# Tuning a helical minibinder against EthD

A leucine juts from a helix of ethyl tert-butyl ether degradation protein EthD, from Pseudomonadota, and meets two helices of a 77-residue minibinder. Around it lie acidic side chains, prolines and exposed loop backbone. All structures here are computed, and each effect on binding is a prediction drawn from the modelled interface, not a measurement.

Target sequence: MINLTVLYPQPDDVEKFESDYADHIKLFHKRTGLPNDVKPYTVTRFAHGPQGKPPYYLMFSMPFDSAEALELAMTSPGMQAVAADVNRISTWGAPTVLIGQSD

Starting binder: SKEEKYRDPFLALSAITDLLEEGKKISEEALRTLEEAIRKFPGLEEAYEKVLRAIREGKKPIEELEKLKEEVRREAQ

Computed backbone of the complex, before any changes:
Amino acid sequence: MINLTVLYPQPDDVEKFESDYADHIKLFHKRTGLPNDVKPYTVTRFAHGPQGKPPYYLMFSMPFDSAEALELAMTSPGMQAVAADVNRISTWGAPTVLIGQSD
Amino acid sequence: SKEEKYRDPFLALSAITDLLEEGKKISEEALRTLEEAIRKFPGLEEAYEKVLRAIREGKKPIEELEKLKEEVRREAQ
């Protein structure tokens, strides 16, 4: 599996971030055409950690069957618009974008 | 799971539709990637071949691509 992962830093205003993120996910479904009830990704929130507040608040992760499938999706105009919207919503620091391989 | 089966075919179809709407050419690699994703749905081969032929002829088969997306949605349920 090839995973696209986006990590957002801890926001100063969680309610504003959650509102912006909800709009971001609506844009994602609109530009990909995914039905709202089909969510081939996970969203994990990190409000607390064993050593206090962790450096990231939210992780988006979406697996692809191949690097070619990920590359095709990421080159599309719709996914490029979604990627640009990350900058609008991540106002408390730059997001971290990772492409990983999982077993 | 239906999310796993739906993801790659639907995202490939949507990417190709977007590229066509932007007036971009569709590479043979992109078409092969779509074919590999659609192979999970053996009832869709004829519909895919119509789309493939139209794209190779320089056409923009948007309605056919939207129909394929709906058929993938239906098959994933």
């Amino acid at each position: 599996m090839i995973n696209l992962t986006v990590l957002y830093p801890q926001p100063d205003d969680v309610e504003k971030f959650e509102s912006d993120y909800a709009d971001h996910i609506k844009l994602f479904h609109k530009r990909t055409g995914l039905p709202n009830d089909v969510k081939p990704y996970t969203v994990t929130r990190f409000a607390h950690g064993p050593q206090g507040k962790p450096p990231y608040y939210l992780m988006f992760s979406m697996p692809f069957d191949s690097a070619e499938a990920l590359e095709l999706a990421m080159t599309s105009p719709g996914m490029q618009a979604v990627a640009a919207d990350v900058n609008r919503i991540s106002t408390w620091g730059a997001p971290t974008v990772l492409i990983g391989q999982s077993d | 799971s239906k999310e796993e089966k739906y993801r790659d075919p639907f995202l490939a179809l949507s990417a190709i539709t977007d590229l066509l709407e932007e007036g971009k050419k569709i590479s043979e690699e992109a078409l092969r990637t779509l074919e590999e994703a659609i192979r999970k749905f053996p009832g869709l081969e004829e519909a895919y071949e119509k789309v493939l032929r139209a794209i190779r002829e320089g056409k923009k088969p948007i309605e056919e691509l939207e129909k394929l997306k709906e058929e993938v949605r239906r098959e994933a349920q």

Binder helix 1 makes most of the contacts, while helix 2 lies beside target A69 and that leucine, L72. Each round makes replacements in the reference, the best design so far, which changes only when a variant beats it.

## Round 1: L11Y and T33K

Together, L11Y and T33K are predicted to impair binding severely. In the reference, binder L11 rests against target T32, M62 and F64, and binder T33 against target A69 and L72. The variant cannot be placed reliably. Added bulk or charge at these largely nonpolar patches may be responsible.

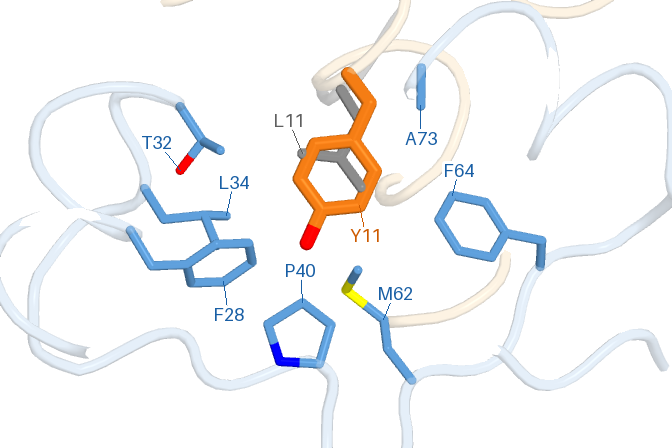
L11Y beside target T32, M62 and F64, with the old side chain gray, the new one orange and target residues blue. In every panel, a dashed line is a polar contact in that particular model; some don't hold up in repeat predictions, and the text doesn't count them.

## Round 2: D8A

D8A leaves predicted affinity about the same. Binder D8, on helix 1, hydrogen-bonds to the backbone of target D65 but sits near its negative side chain, whereas alanine hardly reaches it. Losing a bond and relieving a repulsion may cancel out.

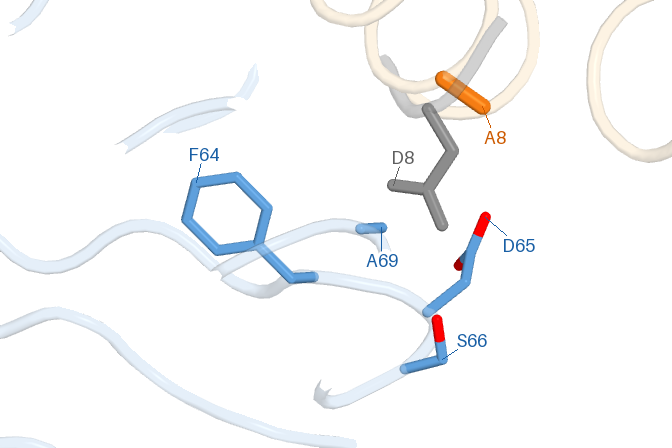
D8A near target F64, D65 and A69.

## Round 3: R7M and R73W

With R7M and R73W, predicted affinity falls. Binder R7 normally forms a salt bridge with target D65 and a hydrogen bond to the target P63 backbone, while binder R73, on helix 4, touches target P35. Methionine can make neither polar contact, a plausible cost, but the variant's placement is uncertain and neither replacement is tested alone.

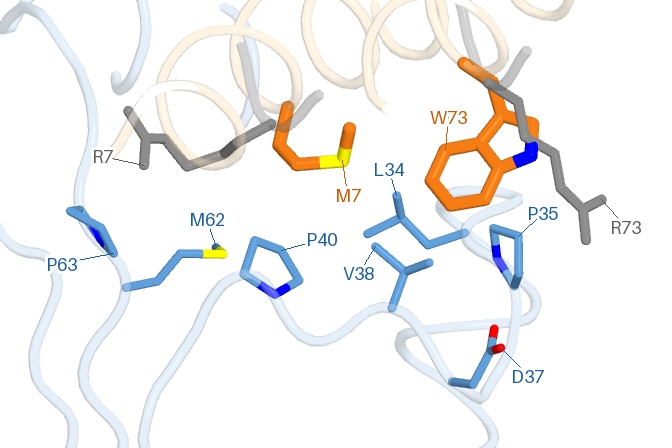
R7M and R73W with target P35, P40 and P63.

## Round 4: E3Y

E3Y has little effect on predicted binding. Near the start of helix 1, the binder gives up contact with target P40, and the tyrosine instead meets target V38 and hydrogen-bonds to the target D37 backbone. The trade appears even.

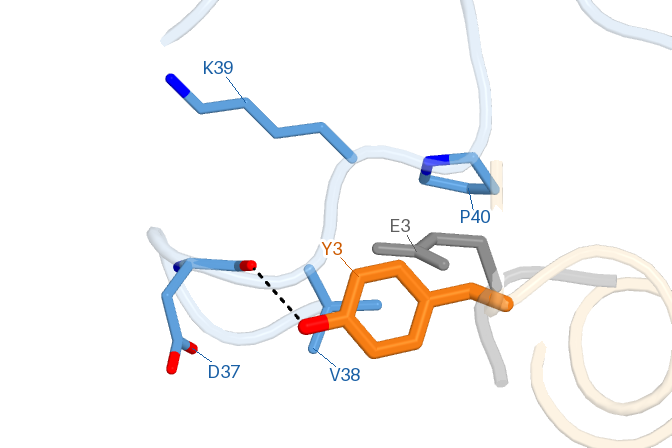
E3Y beside target D37, V38 and P40.

## Round 5: Y6R and D18V

Y6R with D18V makes predicted affinity fall sharply. Binder Y6 lies against target L34, P35 and V38, and binder D18 touches target P77 and bonds to the target G78 backbone. No dependable complex emerges. Valine cannot keep that hydrogen bond and arginine brings charge to a nonpolar patch, so either could contribute.

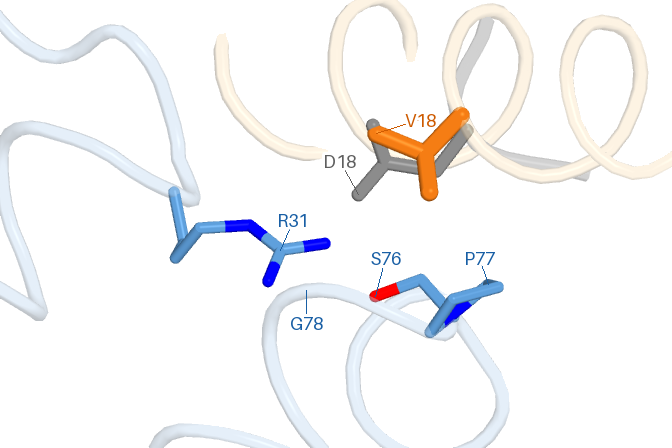
D18V laid onto the earlier design's pose, near target R31, P77 and G78.

## Round 6: A12V

After A12V, predicted affinity holds steady. Binder A12 on helix 1 only grazes target L72, while valine sits against both target A69 and L72. The added contact brings no evident gain, so alanine stays.

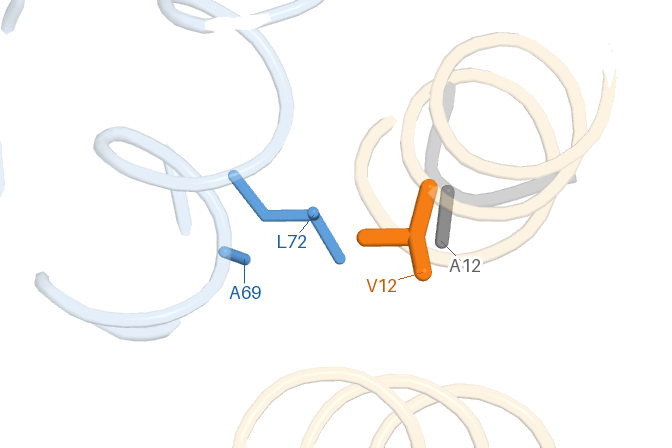
A12V next to target A69 and L72.

## Round 7: A12V and A15V

Pairing A12V with A15V is predicted to impair binding. Binder A15 touches target L72 in the reference, and the variant has no trustworthy placement. Since A12V alone is neutral, the branched side chain at position 15 probably crowds the interface, by itself or together with V12.

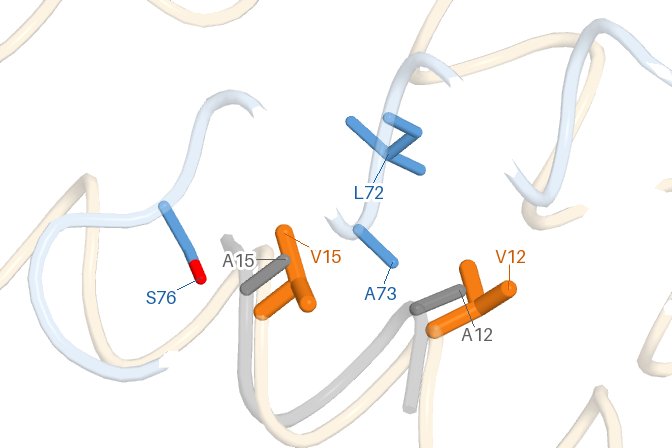
A15V and A12V with target L72, A73 and S76.

## Round 8: T33L

T33L makes no appreciable difference to predicted affinity. This helix 2 position keeps its contact with target L72 and exchanges target A69 for E68. Elsewhere, binder A30 gains target L72 while binder L11 loses target M62, suggesting that the packing merely shifts.

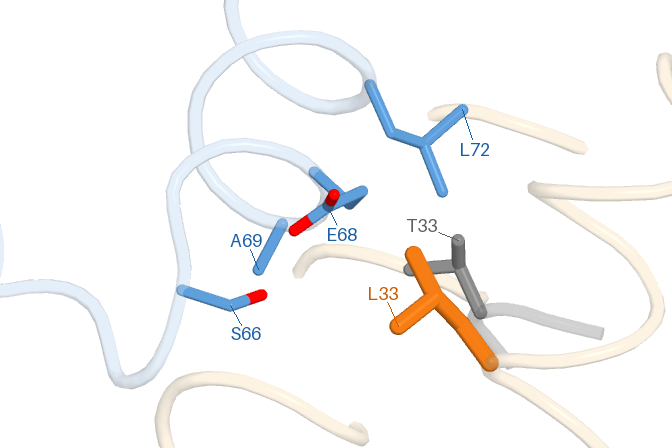
T33L among target E68, A69 and L72.

## Round 9: A15L

Predicted affinity under A15L falls. The small binder alanine fits against target L72, but with leucine the binding arrangement becomes uncertain. Alongside round 7, this suggests room for little more than a methyl group.

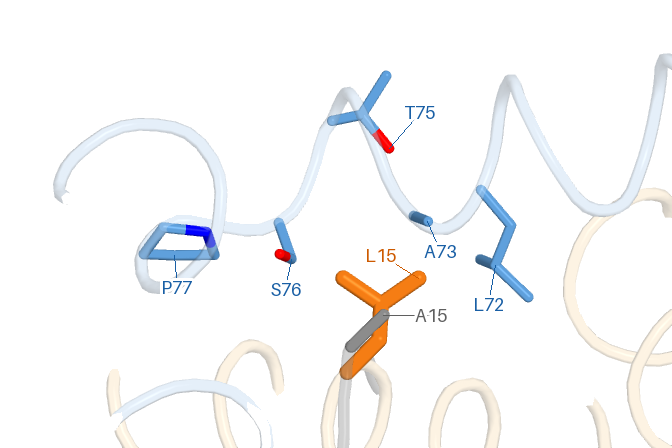
A15L near target L72, A73 and S76.

## Round 10: F10K and A15L

F10K plus A15L is predicted to impair binding greatly. Binder F10 on helix 1 covers target G33 and L34, and the variant's contacts cannot be assigned reliably. The loss exceeds that of A15L alone, so lysine probably adds a penalty, perhaps by placing charge beside the target leucine.

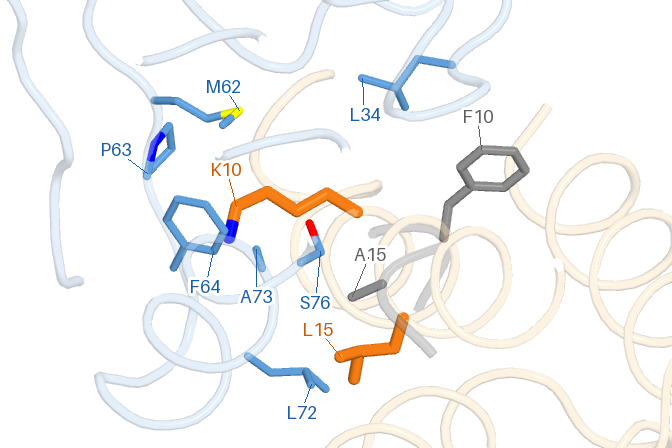
F10K and A15L laid onto the earlier design's pose, with target L34, F64 and L72.

## Round 11: A30R and T33V

With A30R and T33V, predicted affinity rises, and this variant becomes the reference. Binder A30 scarcely reaches target L72, but arginine lies along target L72 and T75 and forms a salt bridge with target E71. Binder V33 swaps a hydroxyl for a methyl, keeping target A69 and L72 and adding E68. Both helix 2 replacements seem suited to a nonpolar patch with an acidic rim, though their contributions cannot be separated.

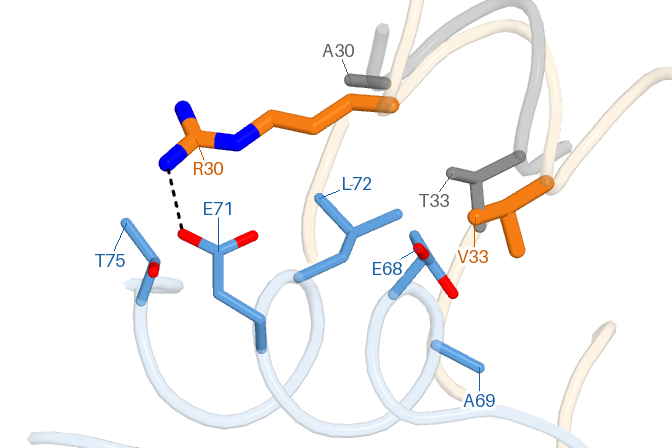
T33V and A30R facing target E68, E71, L72 and T75.

## Round 12: L11Y and K40H

Combining L11Y and K40H lowers predicted affinity. Binder Y11 retains target T32, M62 and F64 and adds L34. On helix 2, however, histidine loses the lysine's salt bridge to target D65, and binder D8 loses its backbone bond to the same residue. A looser hold on D65 may explain the result, with either replacement contributing.

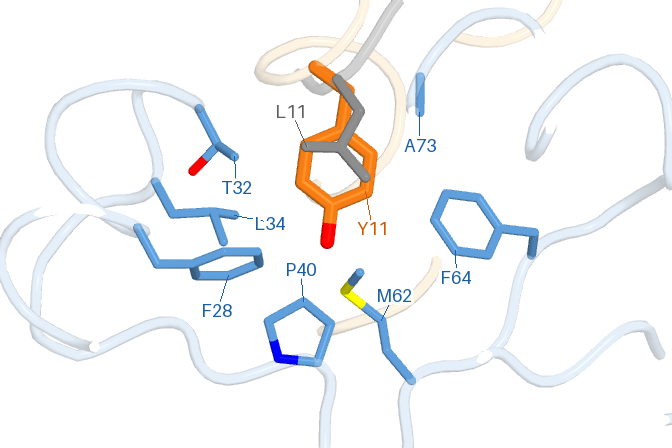
L11Y among target T32, L34, M62 and F64.

## Round 13: E3M and F10Q

E3M and F10Q together are predicted to impair binding. Binder M3 makes fuller contact with target K39 and P40, and binder Q10 still meets target G33 and L34. The contacts do not explain the loss, though a polar amide may cover that loop less well than a nonpolar ring.

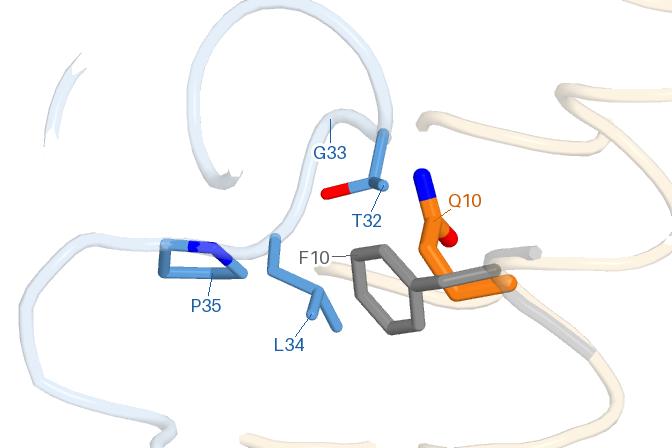
F10Q beside target G33 and L34.

## Round 14: D8E

D8E causes predicted affinity to fall. Glutamate keeps both the backbone hydrogen bond and the charge conflict with target D65, but loses the contacts that binder D8 now makes with target F64 and A69. The longer acid apparently fits less snugly while still paying for the repulsion.

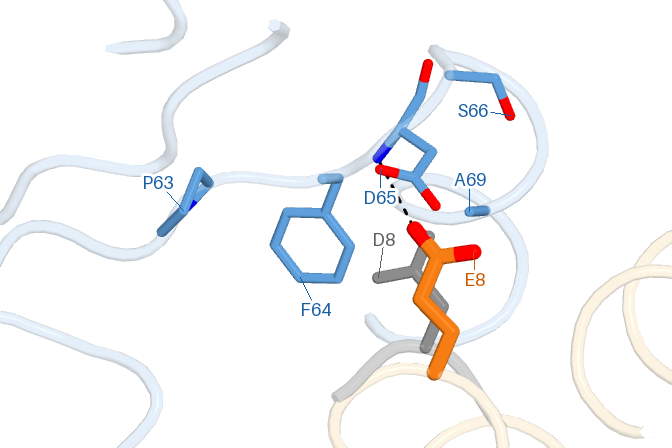
D8E near target F64, D65 and A69.

## Round 15: F10M

F10M is predicted to improve binding and is carried forward. Methionine touches target G33 and L34, just as phenylalanine does. Elsewhere, binder K2 gains a salt bridge with target D37, binder E3 meets target K39, and binder R30 hydrogen-bonds to target T75. A flexible, nonpolar side chain may let the whole binder settle better.

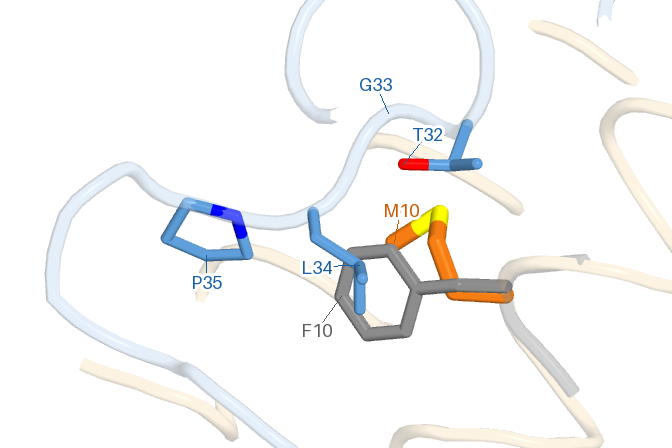
F10M beside target G33 and L34.

## Round 16: D18N

With D18N, predicted affinity falls steeply. In the current reference, binder D18 forms a salt bridge with target R31 and a hydrogen bond to the target G78 backbone. Asparagine loses both, keeping only target P77, and binder L19 slips off that proline. The two side chains are similar in shape, so the negative charge is probably what matters.

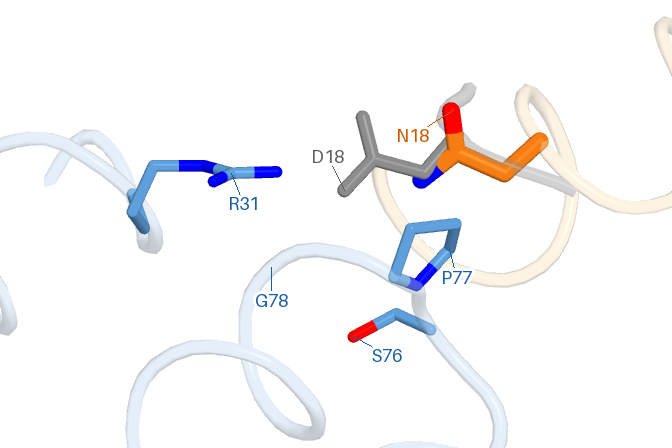
D18N with target R31, P77 and G78.

## Round 17: Y6L and L11I

Y6L and L11I are predicted to improve binding greatly, and both enter the reference. Binder Y6 by now only brushes target L34, whereas leucine nestles against target P35 and V38. Binder I11 keeps target T32, M62, F64 and A73 while releasing L34. Better fit of aliphatic side chains is a reasonable inference, but neither replacement can take sole credit.

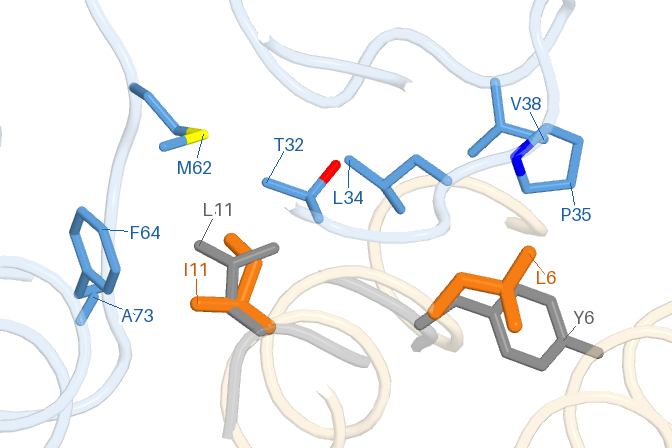
L11I and Y6L with target P35, V38, M62 and F64.

## Round 18: E22Y and E36L

E22Y with E36L brings a large fall in predicted affinity. Binder position 22, late in helix 1, moves from target P77 to R31. On helix 2, binder L36 reaches target L72, where glutamate has no lasting contact. Tyrosine might disturb the surroundings of the R31 salt bridge, but the contacts leave the cause unclear.

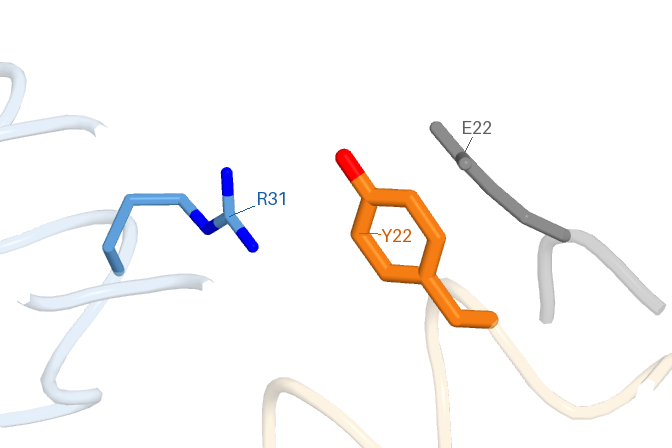
E22Y near target R31, with the old binder laid onto the new pose.

## Round 19: I16V

I16V leaves predicted binding essentially unchanged. Binder I16 on helix 1 leans on target L72, which the shorter valine hardly reaches. That contact seems dispensable, though the reference keeps isoleucine.

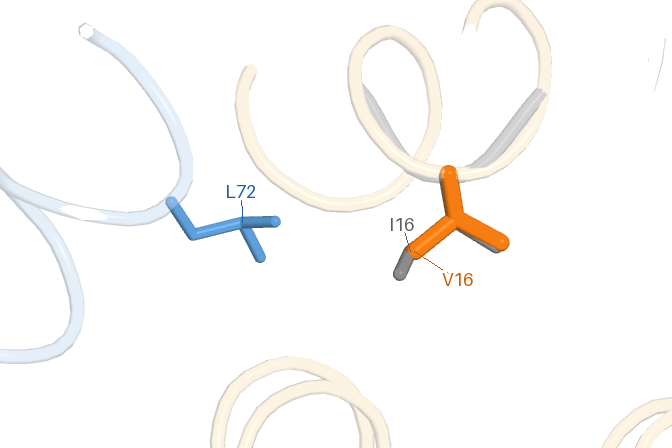
I16V next to target L72.

## What EthD wants from a binder

The best design comes from round 17 and carries Y6L, F10M, L11I, A30R and T33V. Its interface is modelled with confidence, and its predicted binding is far better than that of the start.

Final binder: SKEEKLRDPMIALSAITDLLEEGKKISEERLRVLEEAIRKFPGLEEAYEKVLRAIREGKKPIEELEKLKEEVRREAQ

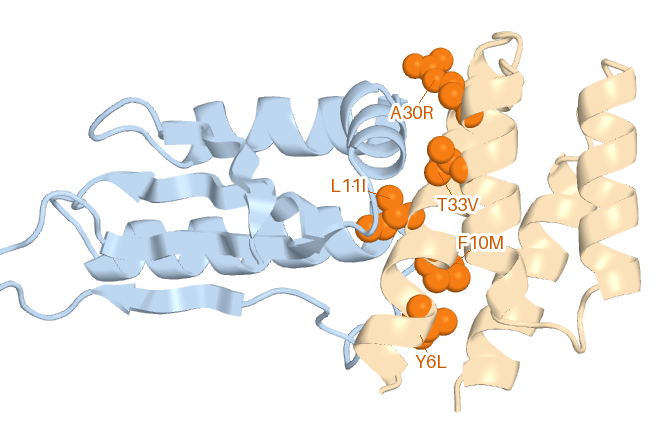
The final complex, with the target pale blue, the binder pale orange and side chains that differ from the start as orange spheres.

The predictions favor a nonpolar, nonaromatic stripe on binder helix 1, with L6 against target P35 and V38, M10 over target G33 and L34, and I11 against target M62 and F64. On helix 2 they favor R30 and V33 as a pair, covering target L72 while the arginine reaches target E71.

Charged contacts frame this core. The best supported is binder D18, which engages target R31 and the G78 backbone. Binder R7 and K40 both pair with target D65 and, like binder E22, seem worth keeping, although each is altered only alongside another replacement.

The predictions tolerate some variation at binder positions 3, 12 and 16. They disfavor enlarging A15, neutralizing D18 or lengthening D8 and, less certainly, placing a polar side chain at position 10 or tyrosine at position 11.